Student: A lone arginine stands out among the prolines, glycines and lysines at this site on an SH3 domain-containing protein from Streptococcus. What does a nanobody need to suit such a surface?

The target sequence: MKLYVSQNHRGEGKFPTFPKGTRVVNLSPCSNYPNWFSCEIVGMKTYVSADFLEGNALNRDYNPTELMVQVGDSVELLEVHFQWALVRFQEEIGWLPFSILRSSS

The starting nanobody: EVQLVESGGGLVKPGGSLRLSCAASGFTLSDYMNFWFRQAPGKEREFVSAIFTSGSTFYADSVKGRFTISRDNAKNSLYLQMNSLRAEDTAVYYCVTLVTVDGVLDEYWGQGTLVTVSS

Co-folded model of the target and the binder:
Amino acid sequence: MKLYVSQNHRGEGKFPTFPKGTRVVNLSPCSNYPNWFSCEIVGMKTYVSADFLEGNALNRDYNPTELMVQVGDSVELLEVHFQWALVRFQEEIGWLPFSILRSSS
Amino acid sequence: EVQLVESGGGLVKPGGSLRLSCAASGFTLSDYMNFWFRQAPGKEREFVSAIFTSGSTFYADSVKGRFTISRDNAKNSLYLQMNSLRAEDTAVYYCVTLVTVDGVLDEYWGQGTLVTVSS
């Protein structure tokens, strides 16, 4: 499904893709984002949805990188996890707030 | 027993180069994702670089273009070539590998090797 960006978004740095089974520690619920947790993966502070967890380990490969986009950019919606969308932008896959995505430009 | 032993740290002037090594034992490095991390005095640990099982690499923005991660599978060793060193690169550098234990990829850390960049 193609969606359009309605607000600029700037992500904080890039992460490698963490493989399925990687241990996730220091999980703490995010107050503003149900089903999401702050955490550490391989010593890197980041965020993860419970949808990606089996106990305290990733249930699939996970890359927490948020994309940098501008109003009017088009993205391909891949998955929705509560208030966040996993999308493809050009050749990159990453996260954007679902609230900034619209079905029409 | 999983062991990671870093070496090659030392004192170097700004603009200089240094090559870190990490000898792995008790497992095959190329079966897992391998990392370099660093920790400057009084700071939290910081991601530097990763190498995937495929051999693909990934770098923190602060070191991209200056540092090169590599792996020698025959020697079961991980390397970090550091060029154009700056004072802010001063840190203890750690070799890190994810290894499967009881169905979970868990992180294993070496003891670290100190790199000091000073004029």
């Amino acid at each position: 499904m193609k969606l359009y960006v309605s607000q600029n978004h700037r992500g904080e740095g890039k992460f490698p893709t963490f493989p399925k089974g990687t241990r996730v520690v220091n999980l703490s619920p995010c107050s503003n984002y149900p089903n999401w947790f702050s955490c550490e993966i391989v010593g890197m502070k980041t965020y993860v949805s419970a949808d990606f967890l089996e106990g305290n380990a990733l249930n699939r490969d996970y890359n927490p990188t948020e994309l940098m986009v501008q109003v009017g950019d088009s993205v391909e919606l891949l998955e929705v996890h509560f208030q966040w969308a996993l999308v493809r932008f050009q050749e990159e896959i990453g996260w954007l707030p679902f609230s900034i995505l619209r079905s029409s430009s | 027993e999983v062991q990671l032993v870093e070496s090659g740290g030392g004192l170097v002037k700004p603009g200089g180069s240094l090559r870190l090594s990490c000898a792995a034992s008790g497992f095959t490095l190329s079966d897992y994702m391998n990392f370099w991390f660093r920790q400057a005095p009084g700071k939290e640990r910081e991601f530097v670089s990763a190498i995937f099982t495929s051999g693909s690499t990934f770098y923190a923005d602060s070191v991209k273009g200056r540092f090169t991660i590599s792996r020698d599978n025959a020697k079961n060793s991980l390397y970090l070539q550091m060029n154009s060193l700056r004072a802010e690169d001063t840190a203890v550098y750690y070799c890190v590998t994810l290894v499967t234990v009881d169905g979970v990829l868990d992180e294993y850390w070496g003891q670290g090797t100190l790199v000091t960049v000073s004029s």

Tutor: We can compare variants round by round, each against the best design so far, which we call the reference. The structures and binding outcomes are all computer predictions, not measurements. Residues are numbered sequentially along each chain, without an antibody numbering scheme.

Student: The first change is Asp106Asn, in the binder's CDR3 loop. What does the aspartate touch, and what does removing its charge do?

Tutor: The starting design has no reliable placement on the target, so its contacts are unknown. Asp106Asn scores below it. The variant's placement is also uncertain, which leaves no structural explanation.

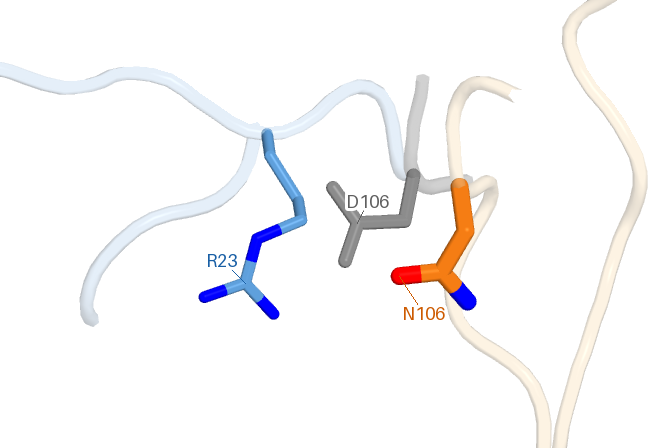
Asp106Asn is shown with the old side chain in gray, the new one in orange and the target's Arg23 in blue. Only one of the repeated predictions is pictured each time, with dashes for its possible hydrogen bonds; some don't hold up in repeat predictions, and the text doesn't count them.

Student: What about Asp106Trp, which puts a large aromatic ring in place of the same aspartate?

Tutor: It comes out behind in the prediction, again without a dependable pose to interpret. The starting design remains the reference.

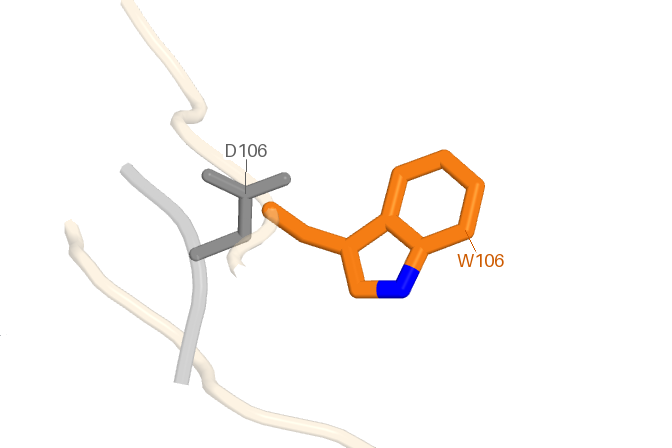
Asp106Trp is shown with the old binder laid onto the new pose and no target residue near enough to draw.

Student: Thr100Asp adds a negative charge elsewhere in CDR3, at a threonine whose contacts are likewise unknown. How does it fare?

Tutor: It scores far above the start and becomes the reference. The complex now has a credible pose, yet Asp100 makes no consistent contact with the target. It may favor a useful shape of the loop, but the contacts don't explain the gain.

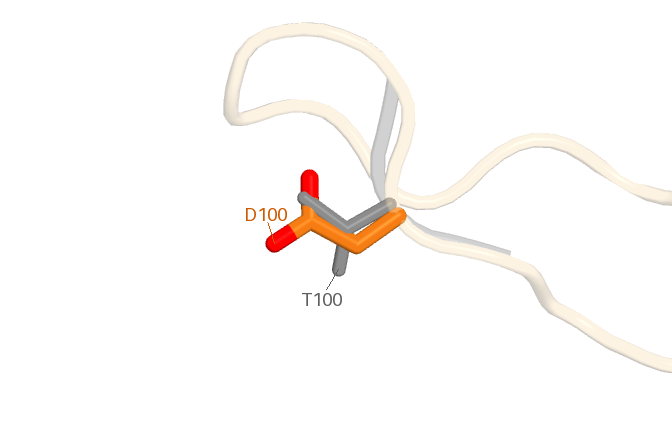
Thr100Asp appears with no target residue within drawing distance.

Student: With Asp100 carried forward, the next change is Phe52Tyr in CDR2. The phenylalanine rests against the target's Pro16 and Thr17. What does an added hydroxyl do?

Tutor: It is predicted to strengthen binding greatly, and Tyr52 joins Asp100 in the reference. The tyrosine still lies against Thr17 and also forms a hydrogen bond to its backbone. The likely advantage is that the ring keeps some packing while holding a hydroxyl where an exposed loop backbone can pair with it.

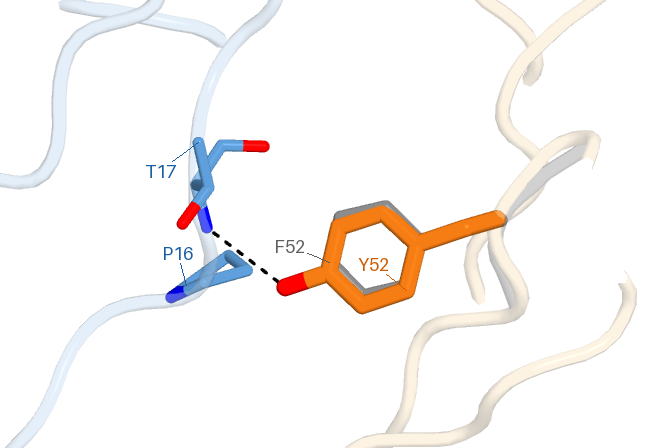
Phe52Tyr is shown beside the target's Pro16 and Thr17.

Student: In CDR3, Leu105 touches the target's Pro19 and Gly21, and its backbone hydrogen-bonds to those of Gly21 and Arg23. What happens with Leu105His?

Tutor: That variant is expected to be a weaker binder, so leucine stays. Histidine keeps the backbone bonds and the contact with Gly21 but loses Pro19. Its flat, polar ring probably fits the nonpolar proline less well than leucine does.

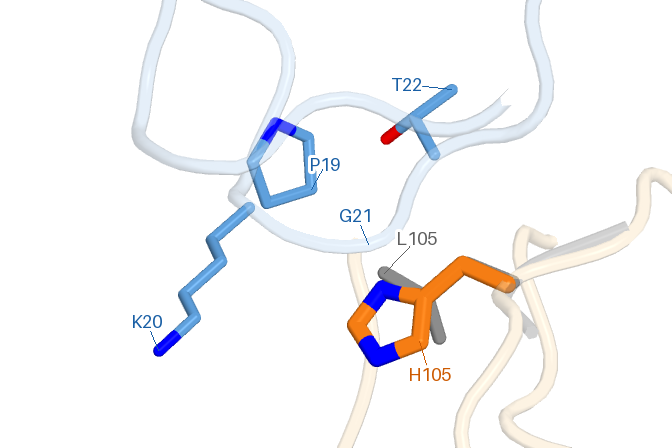
Leu105His is shown with the target loop from Pro19 to Thr22.

Student: Its neighbor Val104 leans on the target's Arg23. How does Val104Thr compare?

Tutor: The two score about level, and the reference keeps valine. Threonine has a similar branched shape and also leans on Arg23, which suggests that this spot accepts a hydroxyl in place of a methyl group.

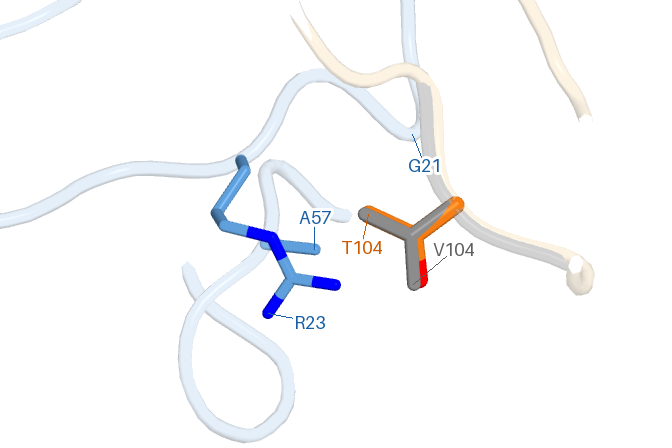
Val104Thr is shown with the target's Gly21, Arg23 and Ala57.

Student: Over in CDR1, Phe35 sits against the target's Val42. What comes of Phe35Ser?

Tutor: The change is predicted to weaken binding. Serine has no lasting contact with the target, and the binder's Leu98 also loses its contact with Val42. The phenyl ring seems to fill a hydrophobic cluster and help hold its neighbor in place.

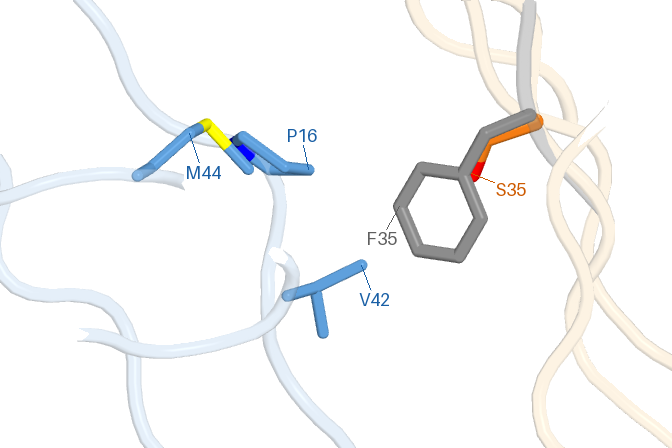
Phe35Ser is shown with the target's Pro16, Val42 and Met44.

Student: Leu105Gln replaces the leucine that lies on the target's Pro19 and Gly21 with a flexible amide. Where does it land?

Tutor: It comes out about even in the prediction and is not carried forward. Glutamine keeps the Gly21 contact and the backbone bonds to Gly21 and Arg23. It gives up Pro19, as histidine does, but adds a hydrogen bond to the backbone of the target's Lys20, which may make up the difference.

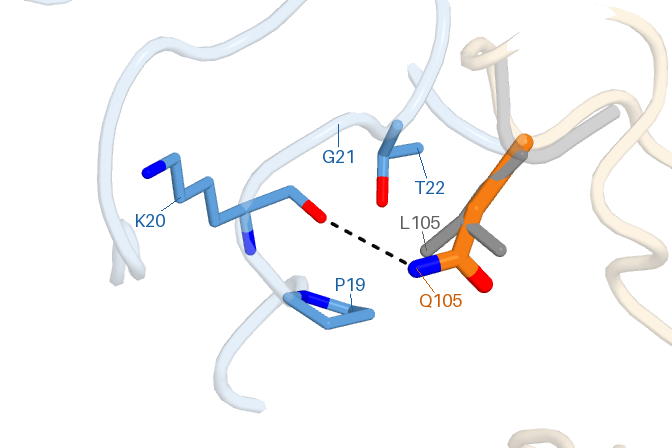
Leu105Gln appears beside the target's Pro19, Lys20, Gly21 and Thr22.

Student: Phe35Tyr adds a hydroxyl to the ring that meets the target's Val42. What is the result?

Tutor: It scores far below the reference. Tyr35 touches the target's Pro16 instead of Val42, and the binder's Met33 loses its own contact with Pro16. Presumably the hydroxyl finds neither room nor a partner in this nonpolar cluster and upsets the packing. The same substitution at position 52 has a backbone partner within reach.

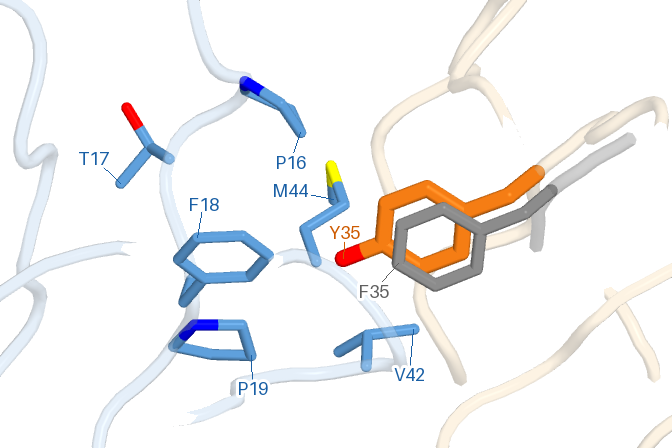
Phe35Tyr is shown with the target's Pro16 through Pro19, Val42 and Met44.

Student: In the current reference, Asp106 lies against the target's Arg23 and forms a salt bridge with it. What does Asp106Gln do?

Tutor: Predicted binding is essentially unchanged, and aspartate stays. Glutamine still lies against Arg23, while the binder's Glu107 takes up a salt bridge with that arginine. The neighboring acid plausibly covers for the missing charge.

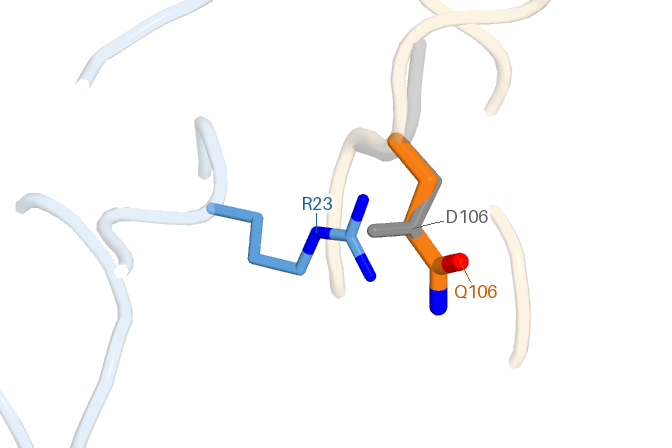
Asp106Gln is shown next to the target's Arg23.

Student: And Val104Ala, which trims the valine resting on that same arginine?

Tutor: It scores about the same as the reference, which stays as it is. Alanine only grazes the target's Gly21 and Arg23, and the binder's Asp106 stops packing against Arg23 too. Together with the threonine round, this suggests that side-chain packing at 104 contributes little.

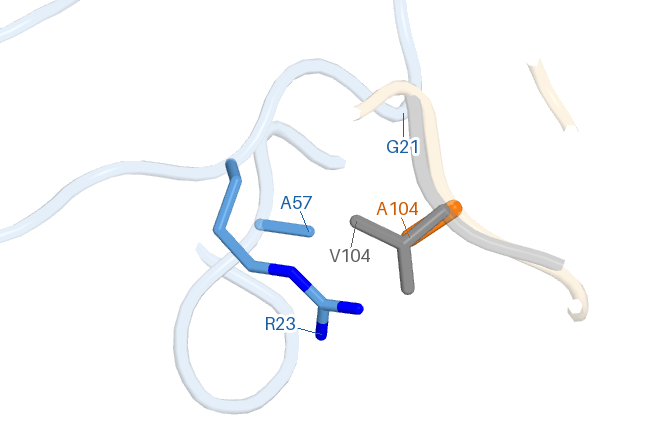
Val104Ala appears with the target's Gly21, Arg23 and Ala57.

Student: Leu105Val keeps a hydrophobic side chain where leucine meets the target's Pro19 and Gly21. How does that round go?

Tutor: Valine comes out far behind in the prediction. It touches Gly21 and Thr22, but the Pro19 contact and the backbone bonds to Gly21 and Arg23 are gone. The binder also loses packing of Tyr52 on the target's Thr17, Leu98 on Thr22 and Val104 on Arg23. Valine branches right beside the main chain, and that bulk may push the paired backbones apart and shift the wider interface.

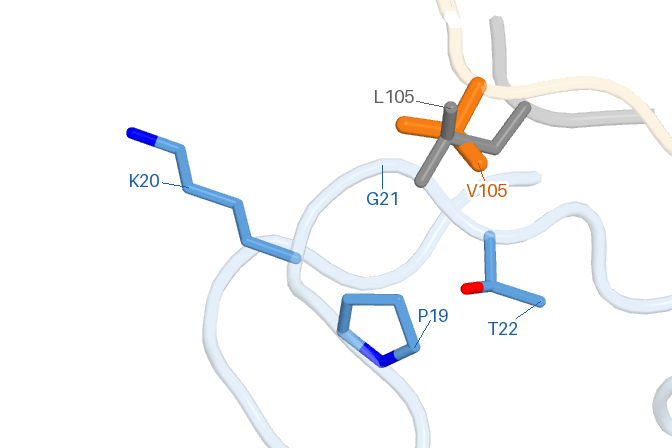
Leu105Val is shown against the target's Pro19 through Thr22.

Student: What about Phe35Val, with a smaller nonpolar group replacing the ring on the target's Val42?

Tutor: It is expected to be a weaker binder. Valine makes no steady contact across the interface, and the binder's Leu98 loses touch with the target's Thr22. Being hydrophobic is apparently not enough here without the reach of phenylalanine.

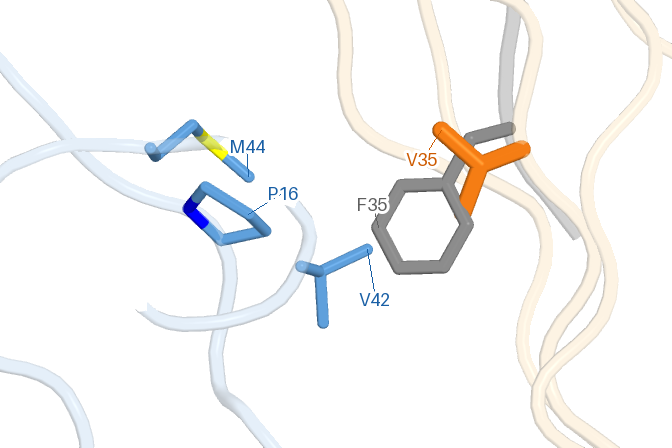
Phe35Val appears with the target's Pro16, Val42 and Met44.

Student: Asp106Pro replaces the aspartate paired with the target's Arg23. What does the prediction say?

Tutor: Proline scores below the reference. It only brushes Arg23, and the backbone bond between the binder's Leu105 and that arginine disappears. Proline restricts the main chain, so it probably distorts the pairing next door. Unlike in the glutamine round, no replacement salt bridge appears.

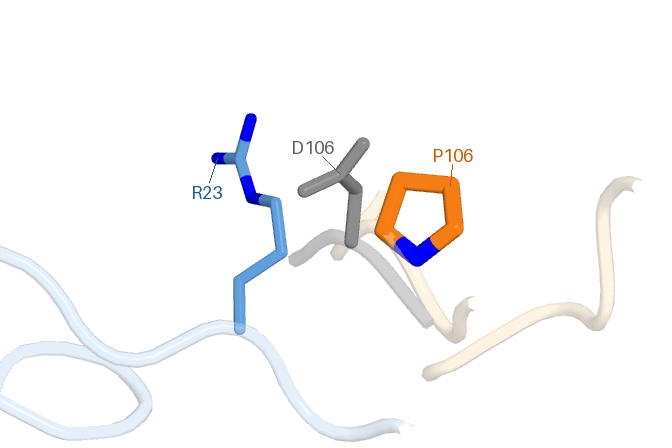
Asp106Pro is shown beside the target's Arg23.

Student: Leu105Ala cuts the side chain touching the target's Pro19 and Gly21 down to a methyl. What follows?

Tutor: This is predicted to weaken binding. Alanine preserves the backbone bonds to Gly21 and Arg23 but loses the packing on Pro19 and Gly21. The side chain therefore seems to matter in itself, while the surviving bonds may explain why alanine costs less than valine.

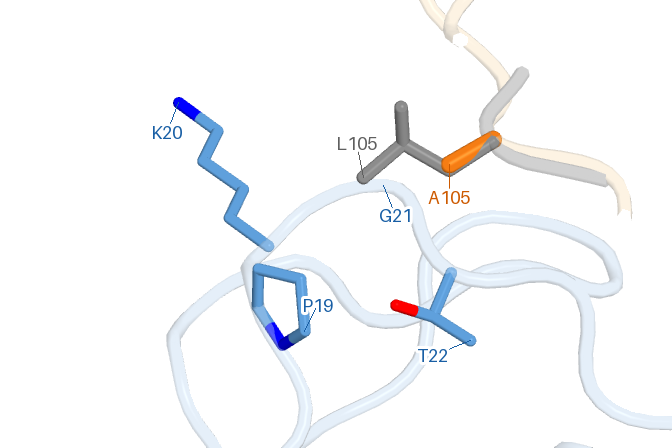
Leu105Ala appears with the target loop spanning Pro19 to Thr22.

Student: Tyr52 lies on the target's Thr17 and hydrogen-bonds to its backbone. How does Tyr52Glu fare?

Tutor: The variant is expected to be a much weaker binder. Glutamate makes only glancing contact with Thr17, and the hydrogen bond is lost. A flexible, charged side chain probably pays to shed water here without supplying the packing of a ring.

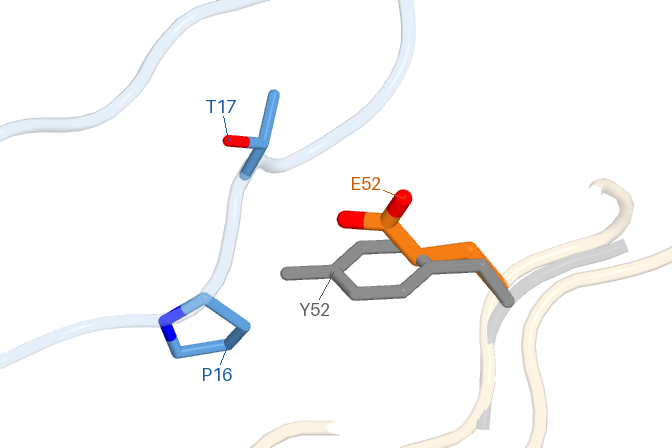
Tyr52Glu is shown with the target's Pro16 and Thr17.

Student: Tyr52Asn puts a neutral hydrogen-bonding group in place of that tyrosine on the target's Thr17. What happens then?

Tutor: It comes out far behind in the prediction. Asparagine has no stable contact with the target, and the binder's Phe58 comes away from the target's Lys14 and Phe15. New contacts form from the binder's Phe35 to the target's Phe18 and from Asp61 to Lys14, suggesting a shifted pose. Asparagine is likely too short to reach tyrosine's partner.

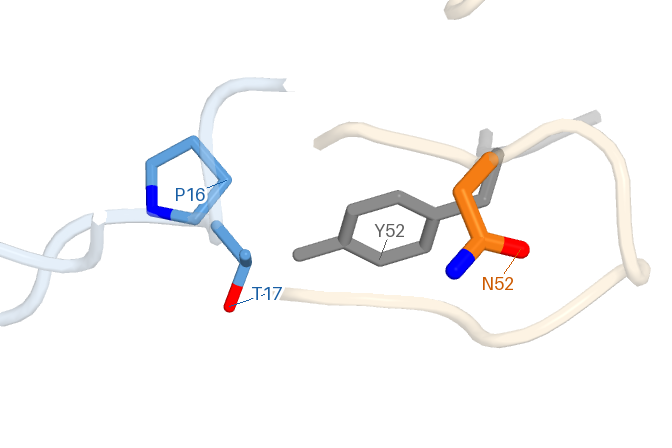
Tyr52Asn appears beside the target's Pro16 and Thr17.

Student: Which design ranks highest overall?

Tutor: The one carrying Thr100Asp + Phe52Tyr. It scores far above the start, and its interface is predicted with confidence.

Its sequence: EVQLVESGGGLVKPGGSLRLSCAASGFTLSDYMNFWFRQAPGKEREFVSAIYTSGSTFYADSVKGRFTISRDNAKNSLYLQMNSLRAEDTAVYYCVTLVDVDGVLDEYWGQGTLVTVSS

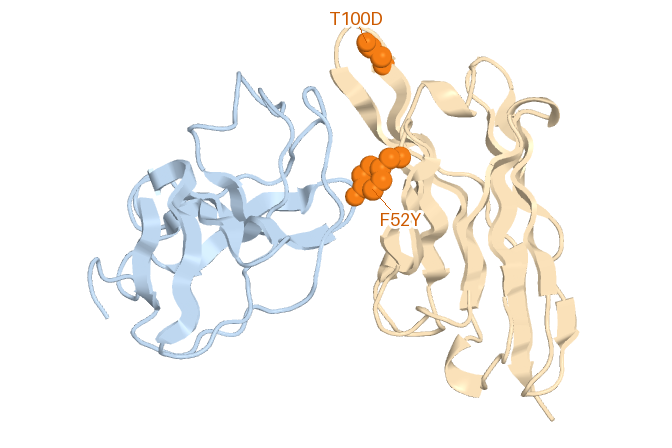
The whole complex is shown with the target in pale blue, the binder in pale orange and the side chains of Tyr52 and Asp100 as orange spheres.

Student: So what does this target want from a binder?

Tutor: The predictions favor hydrogen bonds to the backbone of the target's loop, with nonpolar packing around its Pro16, Pro19 and Val42. On the binder, that means tyrosine at 52, offering both a ring and a hydroxyl to the target's Thr17, and phenylalanine at 35 to reach Val42. Position 105 needs a side chain that engages the loop while leaving the backbone pairing intact, as leucine and glutamine do. Aspartate is strongly favored over threonine at 100, though the reason is unclear.

The binder's Met33, Phe37, Phe47, Phe58 and Leu98 extend the modelled hydrophobic face, and its Glu44 pairs with the target's Lys45, but no round tests them. Near the target's Arg23 there is more freedom: binder position 104 accepts threonine or alanine, and 106 accepts glutamine, perhaps because another acid is close by.

The predictions disfavor glutamate or asparagine at 52, a small side chain or an added hydroxyl at 35, and histidine, alanine or especially valine at 105. At 106, asparagine and tryptophan score below aspartate in the starting design, and proline is best avoided beside the stretch of backbone that pairs with the target.